Researcher: The target is the cellobiose-specific phosphotransferase system component IIB from Enterobacterales.

Target sequence: MKSILLICNEGMSTGYLCNKMNEVAQTENIDAKAWAIPESALEGHYRTADVIMVGPQISYLLDSIRQRVNNEIPVGAINPVDFGRINAKAVLDHALSLTDKQAAS

Starting binder: SALERDKRKAVRAALNVINAVGKELRDKRETGKNPITKDELAEFKLFMRDSEAAFMREFKRLGVSRGIVRAIRRKFQGIFELLDLQ

The predicted pose of the binder on its target:
Amino acid sequence: MKSILLICNEGMSTGYLCNKMNEVAQTENIDAKAWAIPESALEGHYRTADVIMVGPQISYLLDSIRQRVNNEIPVGAINPVDFGRINAKAVLDHALSLTDKQAAS
Amino acid sequence: SALERDKRKAVRAALNVINAVGKELRDKRETGKNPITKDELAEFKLFMRDSEAAFMREFKRLGVSRGIVRAIRRKFQGIFELLDLQ
């Protein structure tokens, strides 16, 4: 099961997106689970994640977040249009594509 | 300096959100394909309002110049105008 960790600014929309992503994964029989934490909790939790998806409002922290996870886990920014439309399928596919690219290296 | 780099990154992130949403809304108007539903429009408005608030708080924390803050706020207003035309 692929573990997809979402990190955003504080807000209800992150939990909603996670729920929709998990609904898509279940409906399409994709072996993945999305979950979210506050950005401040990253160090205590990231080791169980296969990919980290960063909210567009904090995408300027991408390099910092990569360093904080010792470059051990792929980190990508959620496309602002996909976030705004709650396009859970697109976000899920993007996250899974990042796990595939790391495996190919 | 690290502070000036952080200011530039925050401004760039705001522009990336604005430009990506703006392009999507203009492309939809030109093609007419995959129209924005009433529910999607509401979510877009909430997302853009939340984004503007988040970036304005960050700009204040970092001390981004008033001229840049005003310019970014005008760009967000342009997106809200596009959303109202949908």

Modeller: All structures and effects on binding here are computed, not measured, and reflect how a prediction rates the interface.

Researcher: What does E43→H do in the binder's second helix?

Modeller: It is expected to enhance affinity. Glutamate only rests against target I86, whereas histidine contacts Y16, F83, G84 and I86 and hydrogen-bonds to the target backbone at S13, F83 and G84. This partly nonpolar site may suit histidine better than a negative charge. The variant becomes the template, the design that later swaps build on.

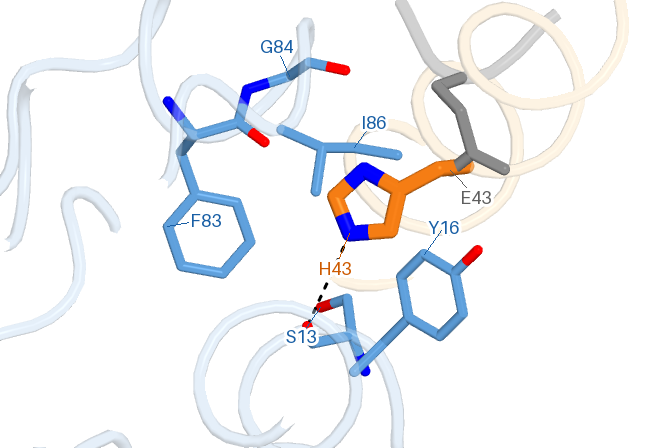
Binder swap E43→H, with the old side chain gray, the new one orange and target S13, Y16, F83, G84 and I86 blue. Dashes in these pictures mark polar contacts in a single prediction; the description keeps to bonds found in a majority of the models.

Researcher: And V17→T/F44→L, one in each helix?

Modeller: Predicted affinity is about the same, so the template stays. Threonine keeps valine's contact with target P80 but loses P56. Leucine gives up target R85 while staying against G84, where a hydrogen bond forms between the backbones. Gains and losses may offset each other.

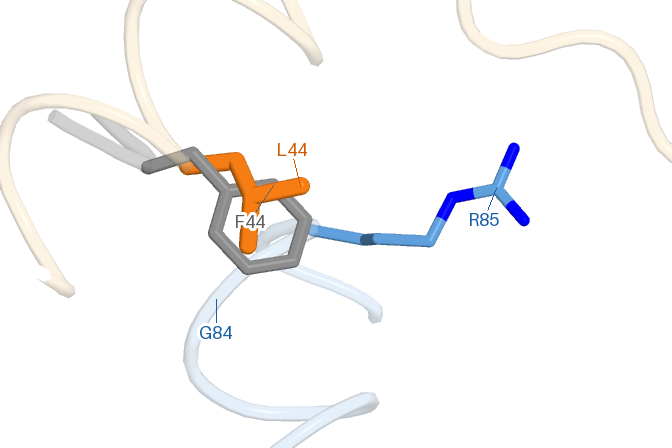
F44→L beside target G84 and R85.

Researcher: What about F44→R/L46→F, both in helix 2?

Modeller: That is a much poorer predicted binder, and it is dropped. Arginine loses target G84 and puts a positive charge beside target R85, while phenylalanine at 46 keeps target M12 but loses S13. Charge repulsion is a plausible cause, though this step cannot separate the two swaps.

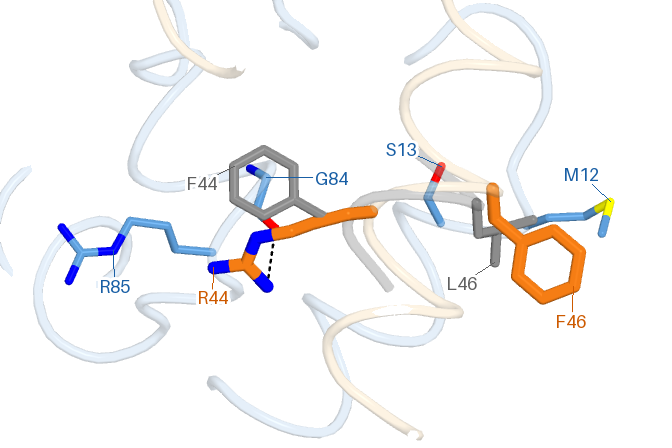
F44→R/L46→F with target M12, S13, G84 and R85.

Researcher: How does P35→Q/F47→N fare?

Modeller: It is computed to be unfavorable and is not kept. In helix 2, binder F47 lies across target P56, P80, F83 and G84; asparagine replaces that with hydrogen bonding to the F83 backbone. In the binder's loop, glutamine loses proline's backbone hydrogen bond to target R85. Uncovering the nonpolar patch probably hurts, but either swap could contribute.

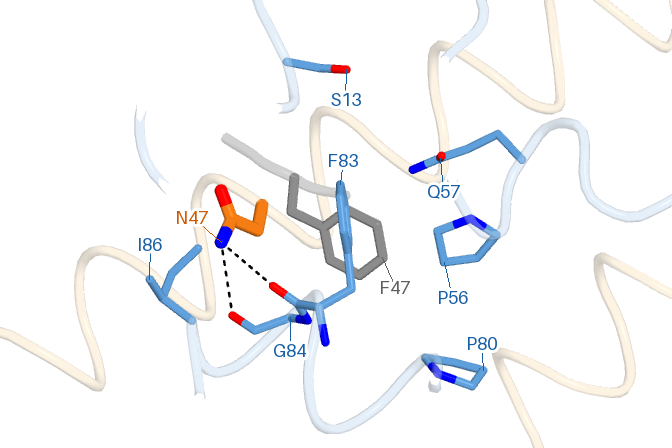
F47→N among target P56, P80, F83 and G84.

Researcher: What comes of D6→L/D39→E?

Modeller: The pair gives a better predicted binder and becomes the template. In helix 1, D6 has no steady target contact, but leucine reaches target Y60. In helix 2, D39 only grazes target I86; the longer glutamate lies against I86 and Y16, hydrogen-bonds to Y16 and forms a salt bridge with target K20. Both add contacts, so neither gets sole credit.

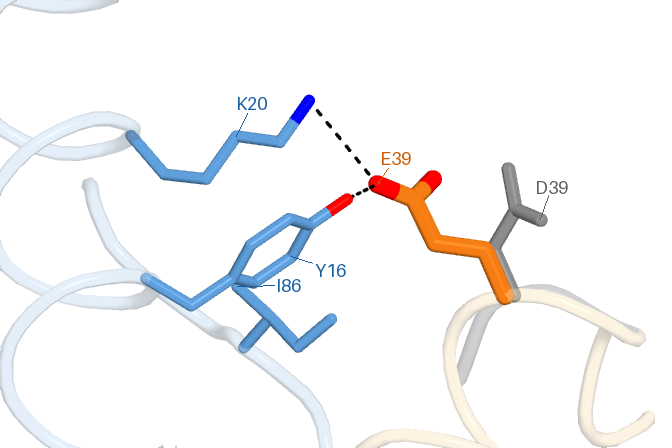
D39→E with target Y16, K20 and I86.

Researcher: And L46→M in helix 2?

Modeller: Expected affinity hardly moves. Methionine keeps leucine's contacts with target M12 and S13 and also reaches Y16, but that extra contact brings no clear benefit. The template retains leucine.

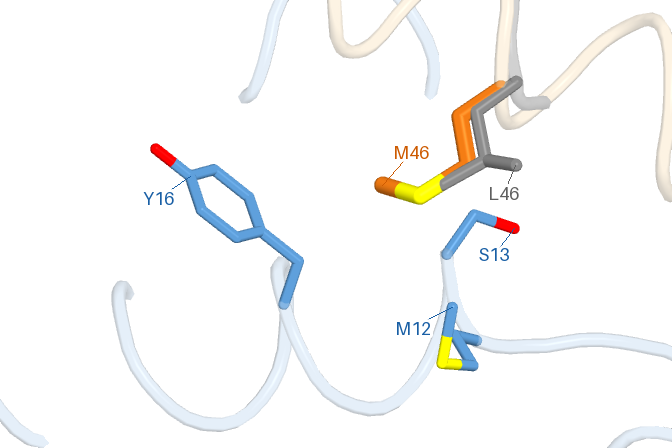
L46→M beside target M12, S13 and Y16.

Researcher: What does S51→N do, further along that helix?

Modeller: It is expected to reduce affinity, so serine stays. Serine sits against target Q57 and hydrogen-bonds to it, whereas asparagine only brushes P56 and Q57. Being polar seems insufficient here; the short reach of the hydroxyl probably matters.

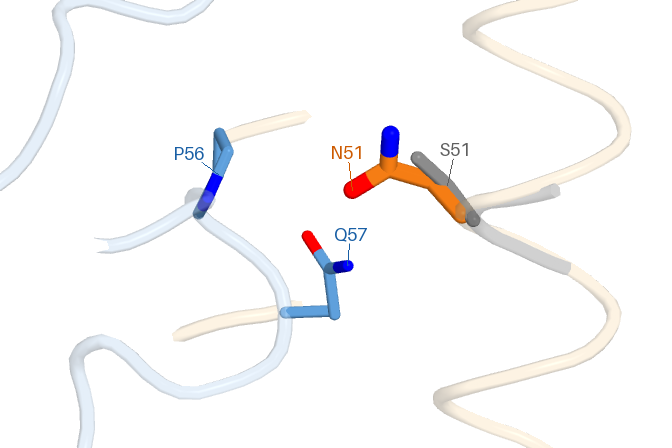
S51→N near target P56 and Q57.

Researcher: What about H43→L?

Modeller: It is computed to be roughly neutral, and histidine remains. Leucine touches target Y16 and I86 but cannot make histidine's hydrogen bonds to the target backbone. Those bonds therefore look dispensable, and the earlier gain at 43 may owe more to removing glutamate's charge or covering Y16.

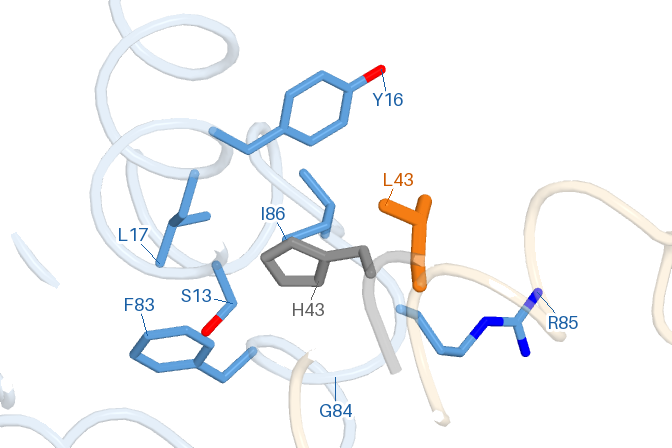
H43→L among target S13, Y16, F83, G84 and I86.

Researcher: And S51→Y?

Modeller: Predicted affinity falls sharply, and the template is unchanged. Tyrosine contacts target P56 and Q57 but loses serine's hydrogen bond. Elsewhere, binder A13, V17 and E39 lose their packing against target Y60, P56 and Y16, respectively. The large ring may be wedging the surfaces apart.

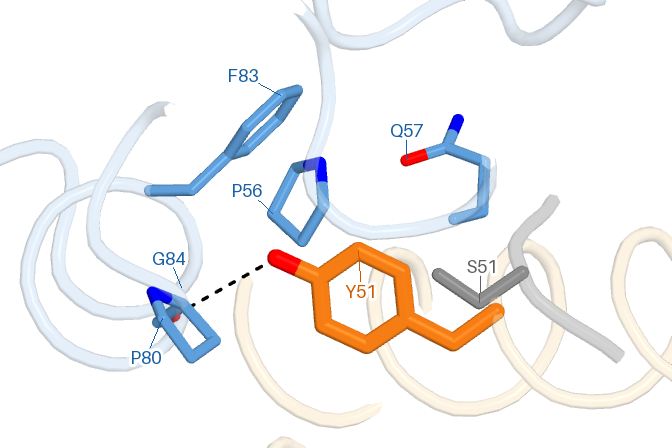
S51→Y with target P56, Q57, P80, F83 and G84.

Researcher: How does E24→A/H43→F compare?

Modeller: It is a poorer predicted binder and is set aside. In helix 1, alanine keeps target V81 but loses glutamate's salt bridge to R85. Phenylalanine occupies much of histidine's site without its hydrogen bonds. Since leucine at 43 does without those too, the lost salt bridge or the ring's bulk is a likelier cause, though neither is isolated.

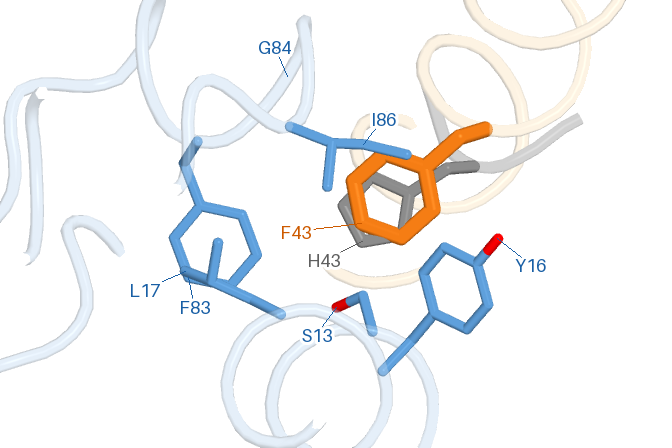
H43→F among target S13, Y16, F83, G84 and I86.

Researcher: What happens with V21→F in helix 1?

Modeller: It is computed to be strongly unfavorable, so valine stays. Valine only skims target P80 and V81, while phenylalanine presses against P80 and G84. Meanwhile, binder E39 loses its salt bridge to target K20, and binder E40 its packing against target R85. The added bulk seems to disturb the seating of helix 2.

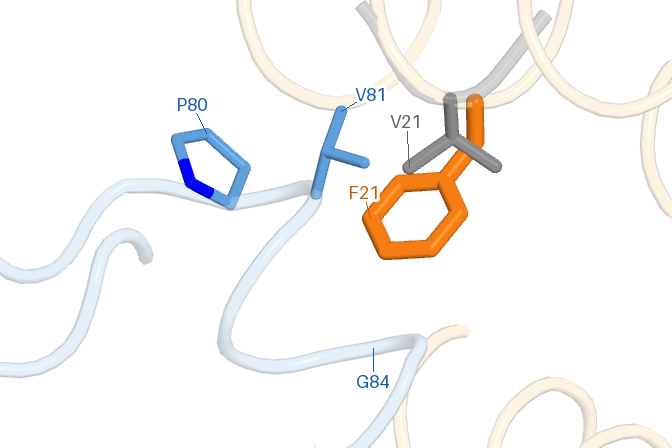
V21→F beside target P80, V81 and G84.

Researcher: And A13→L/D50→Y?

Modeller: This pair is expected to reduce affinity and is not carried forward. In helix 1, leucine extends alanine's contact with target Y60 to Q57 and S59. In helix 2, tyrosine meets target G11 and M12 but gives up aspartate's hydrogen bonds to target S13. That loss may outweigh the new packing, although leucine could also be responsible.

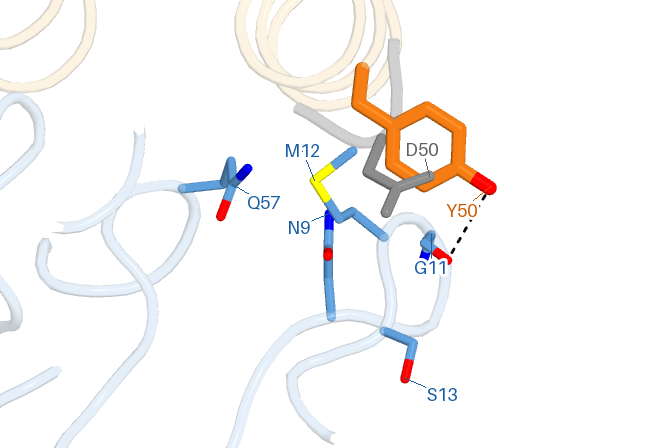
D50→Y near target G11, M12 and S13.

Researcher: What does F44→M/D50→E do?

Modeller: It gives a far better predicted binder, which becomes the template. Glutamate keeps aspartate's hydrogen bonds to target S13, adds bonding to the M12 backbone and touches G11. Backbone amides at the start of a helix often welcome a carboxylate, and the longer side chain may reach them better. Methionine keeps target G84 but loses phenylalanine's contact with R85. The gain belongs to the pair.

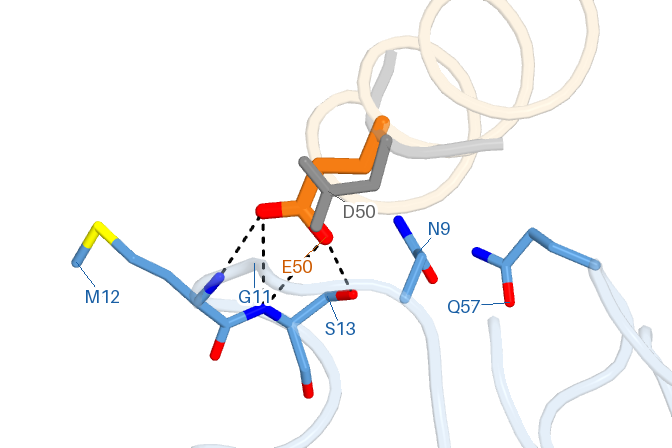
D50→E near target G11, M12 and S13.

Researcher: How about A54→S in helix 2?

Modeller: Modelled affinity is essentially unchanged, and alanine stays. Both residues touch target Q57, and serine turns a simple contact with target N9 into a hydrogen bond. That bond may only repay the cost of taking the hydroxyl out of water.

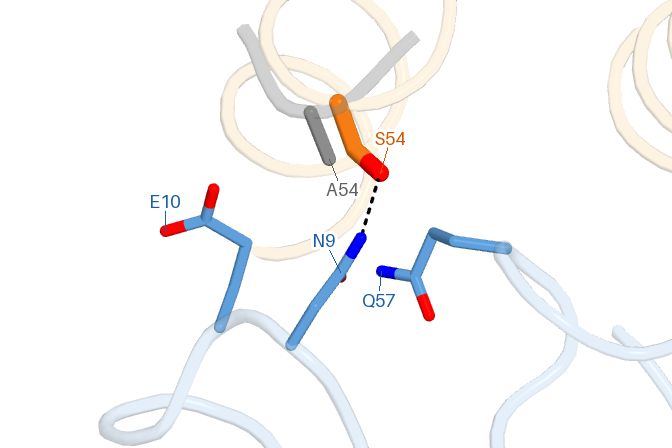
A54→S with target N9, E10 and Q57.

Researcher: And S51→H?

Modeller: A large drop in affinity is expected, so the template keeps serine. Histidine leans on target P56 and F83 instead of bonding to Q57, and binder A13 and A20 lose target Y60 and P80, respectively. As with asparagine and tyrosine, a larger side chain appears to fit poorly.

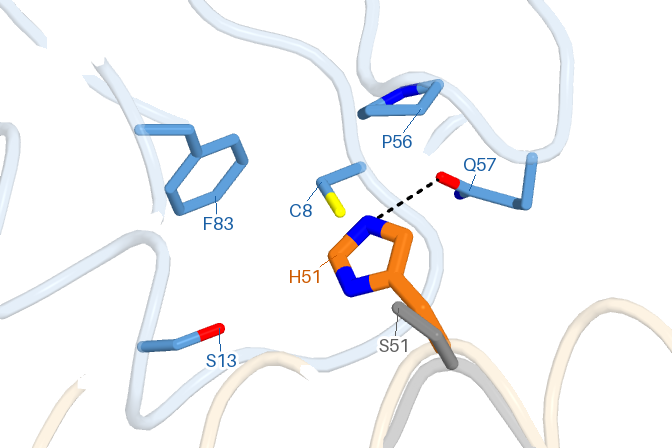
S51→H among target P56, Q57 and F83.

Researcher: What about K28→V in helix 1?

Modeller: It is computed to be favorable and joins the template. Lysine holds a positive charge close to target R85, whereas valine is neutral and makes only glancing contact. Binder M44 also comes to rest against that arginine. Relief of repulsion is the likely explanation.

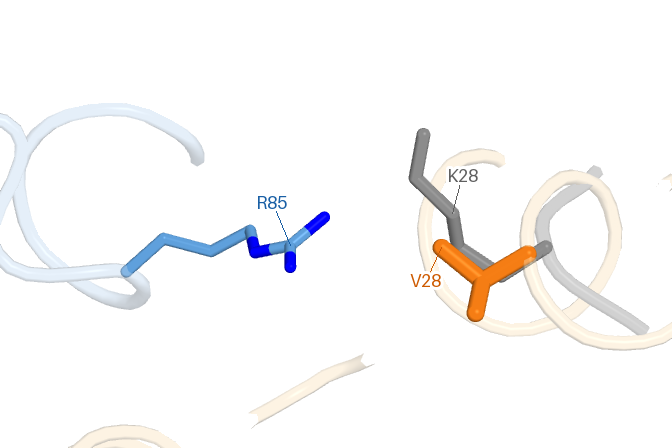
K28→V beside target R85.

Researcher: How does V21→R fare?

Modeller: It makes a far poorer predicted binder and is rejected. Unlike valine, arginine hydrogen-bonds to the backbone of target P80, but binder V17 and E24 lose their contacts with target P80 and V81. Binder H43 also loses its bond to target S13. Together with phenylalanine, this suggests there is little room at 21.

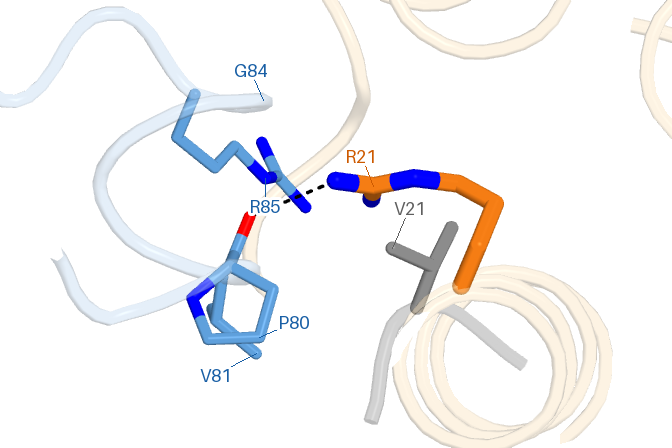
V21→R with target P80, V81, G84 and R85.

Researcher: And I36→P/M44→L?

Modeller: Predicted binding stays about level, so neither swap is kept. In the binder's loop, proline settles against target R85, which isoleucine hardly reaches. Leucine contacts target G84 and R85 just as methionine does, suggesting some latitude among nonpolar residues at 44.

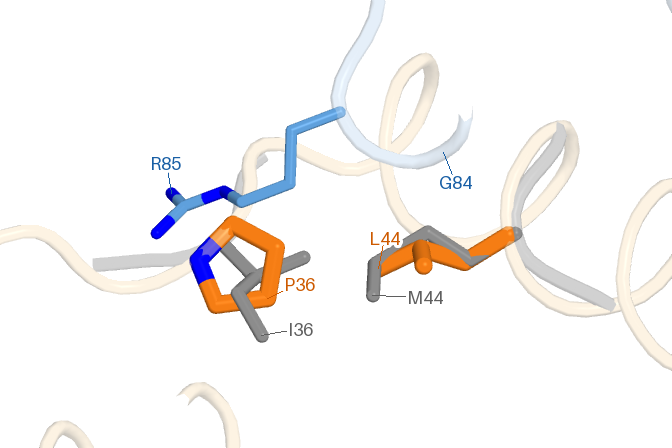
I36→P/M44→L beside target G84 and R85.

Researcher: Which design comes out best overall?

Modeller: The template carrying D6→L/K28→V/D39→E/E43→H/F44→M/D50→E. It is a far better predicted binder than the start, and its interface is modelled with confidence.

Its sequence: SALERLKRKAVRAALNVINAVGKELRDVRETGKNPITKEELAHMKLFMRESEAAFMREFKRLGVSRGIVRAIRRKFQGIFELLDLQ

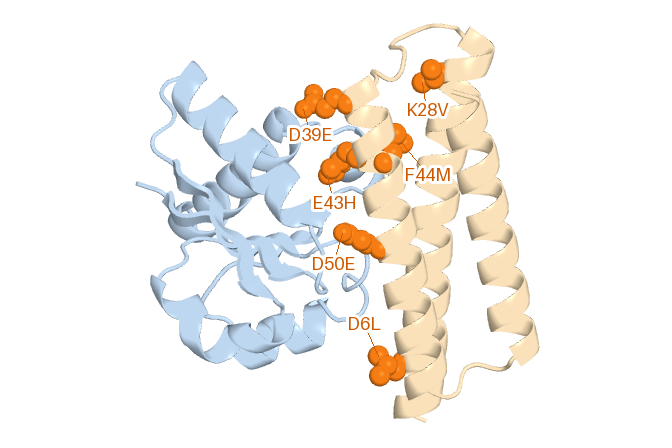
The final complex, with the target pale blue, the binder pale orange and side chains that differ from the start as orange spheres.

Researcher: What does this target want from a binder?

Modeller: The predictions favor nonpolar cover for target P56, P80 and F83, supplied by binder F47 with V17 and A20 nearby. Binder L6, A10 and A13 lie against target Y60, which also hydrogen-bonds to binder E58. Methionine or leucine appears to suit binder positions 44 and 46.

Around that patch, they favor glutamates that reach polar partners: binder E50 at target M12 and S13, binder E39 at target Y16 and K20, and binder E24 and E40 at target R85. These preferences rest on paired swaps or contacts alone. Single swaps support serine at binder 51 against target Q57, histidine or leucine at binder 43, and valine at binder 21 and 28.

They disfavor positive charge near target R85, larger side chains at binder 21 and 51, and probably a small polar residue in place of binder F47. A new contact is no guarantee of better predicted binding, especially when it comes with losses elsewhere in the interface.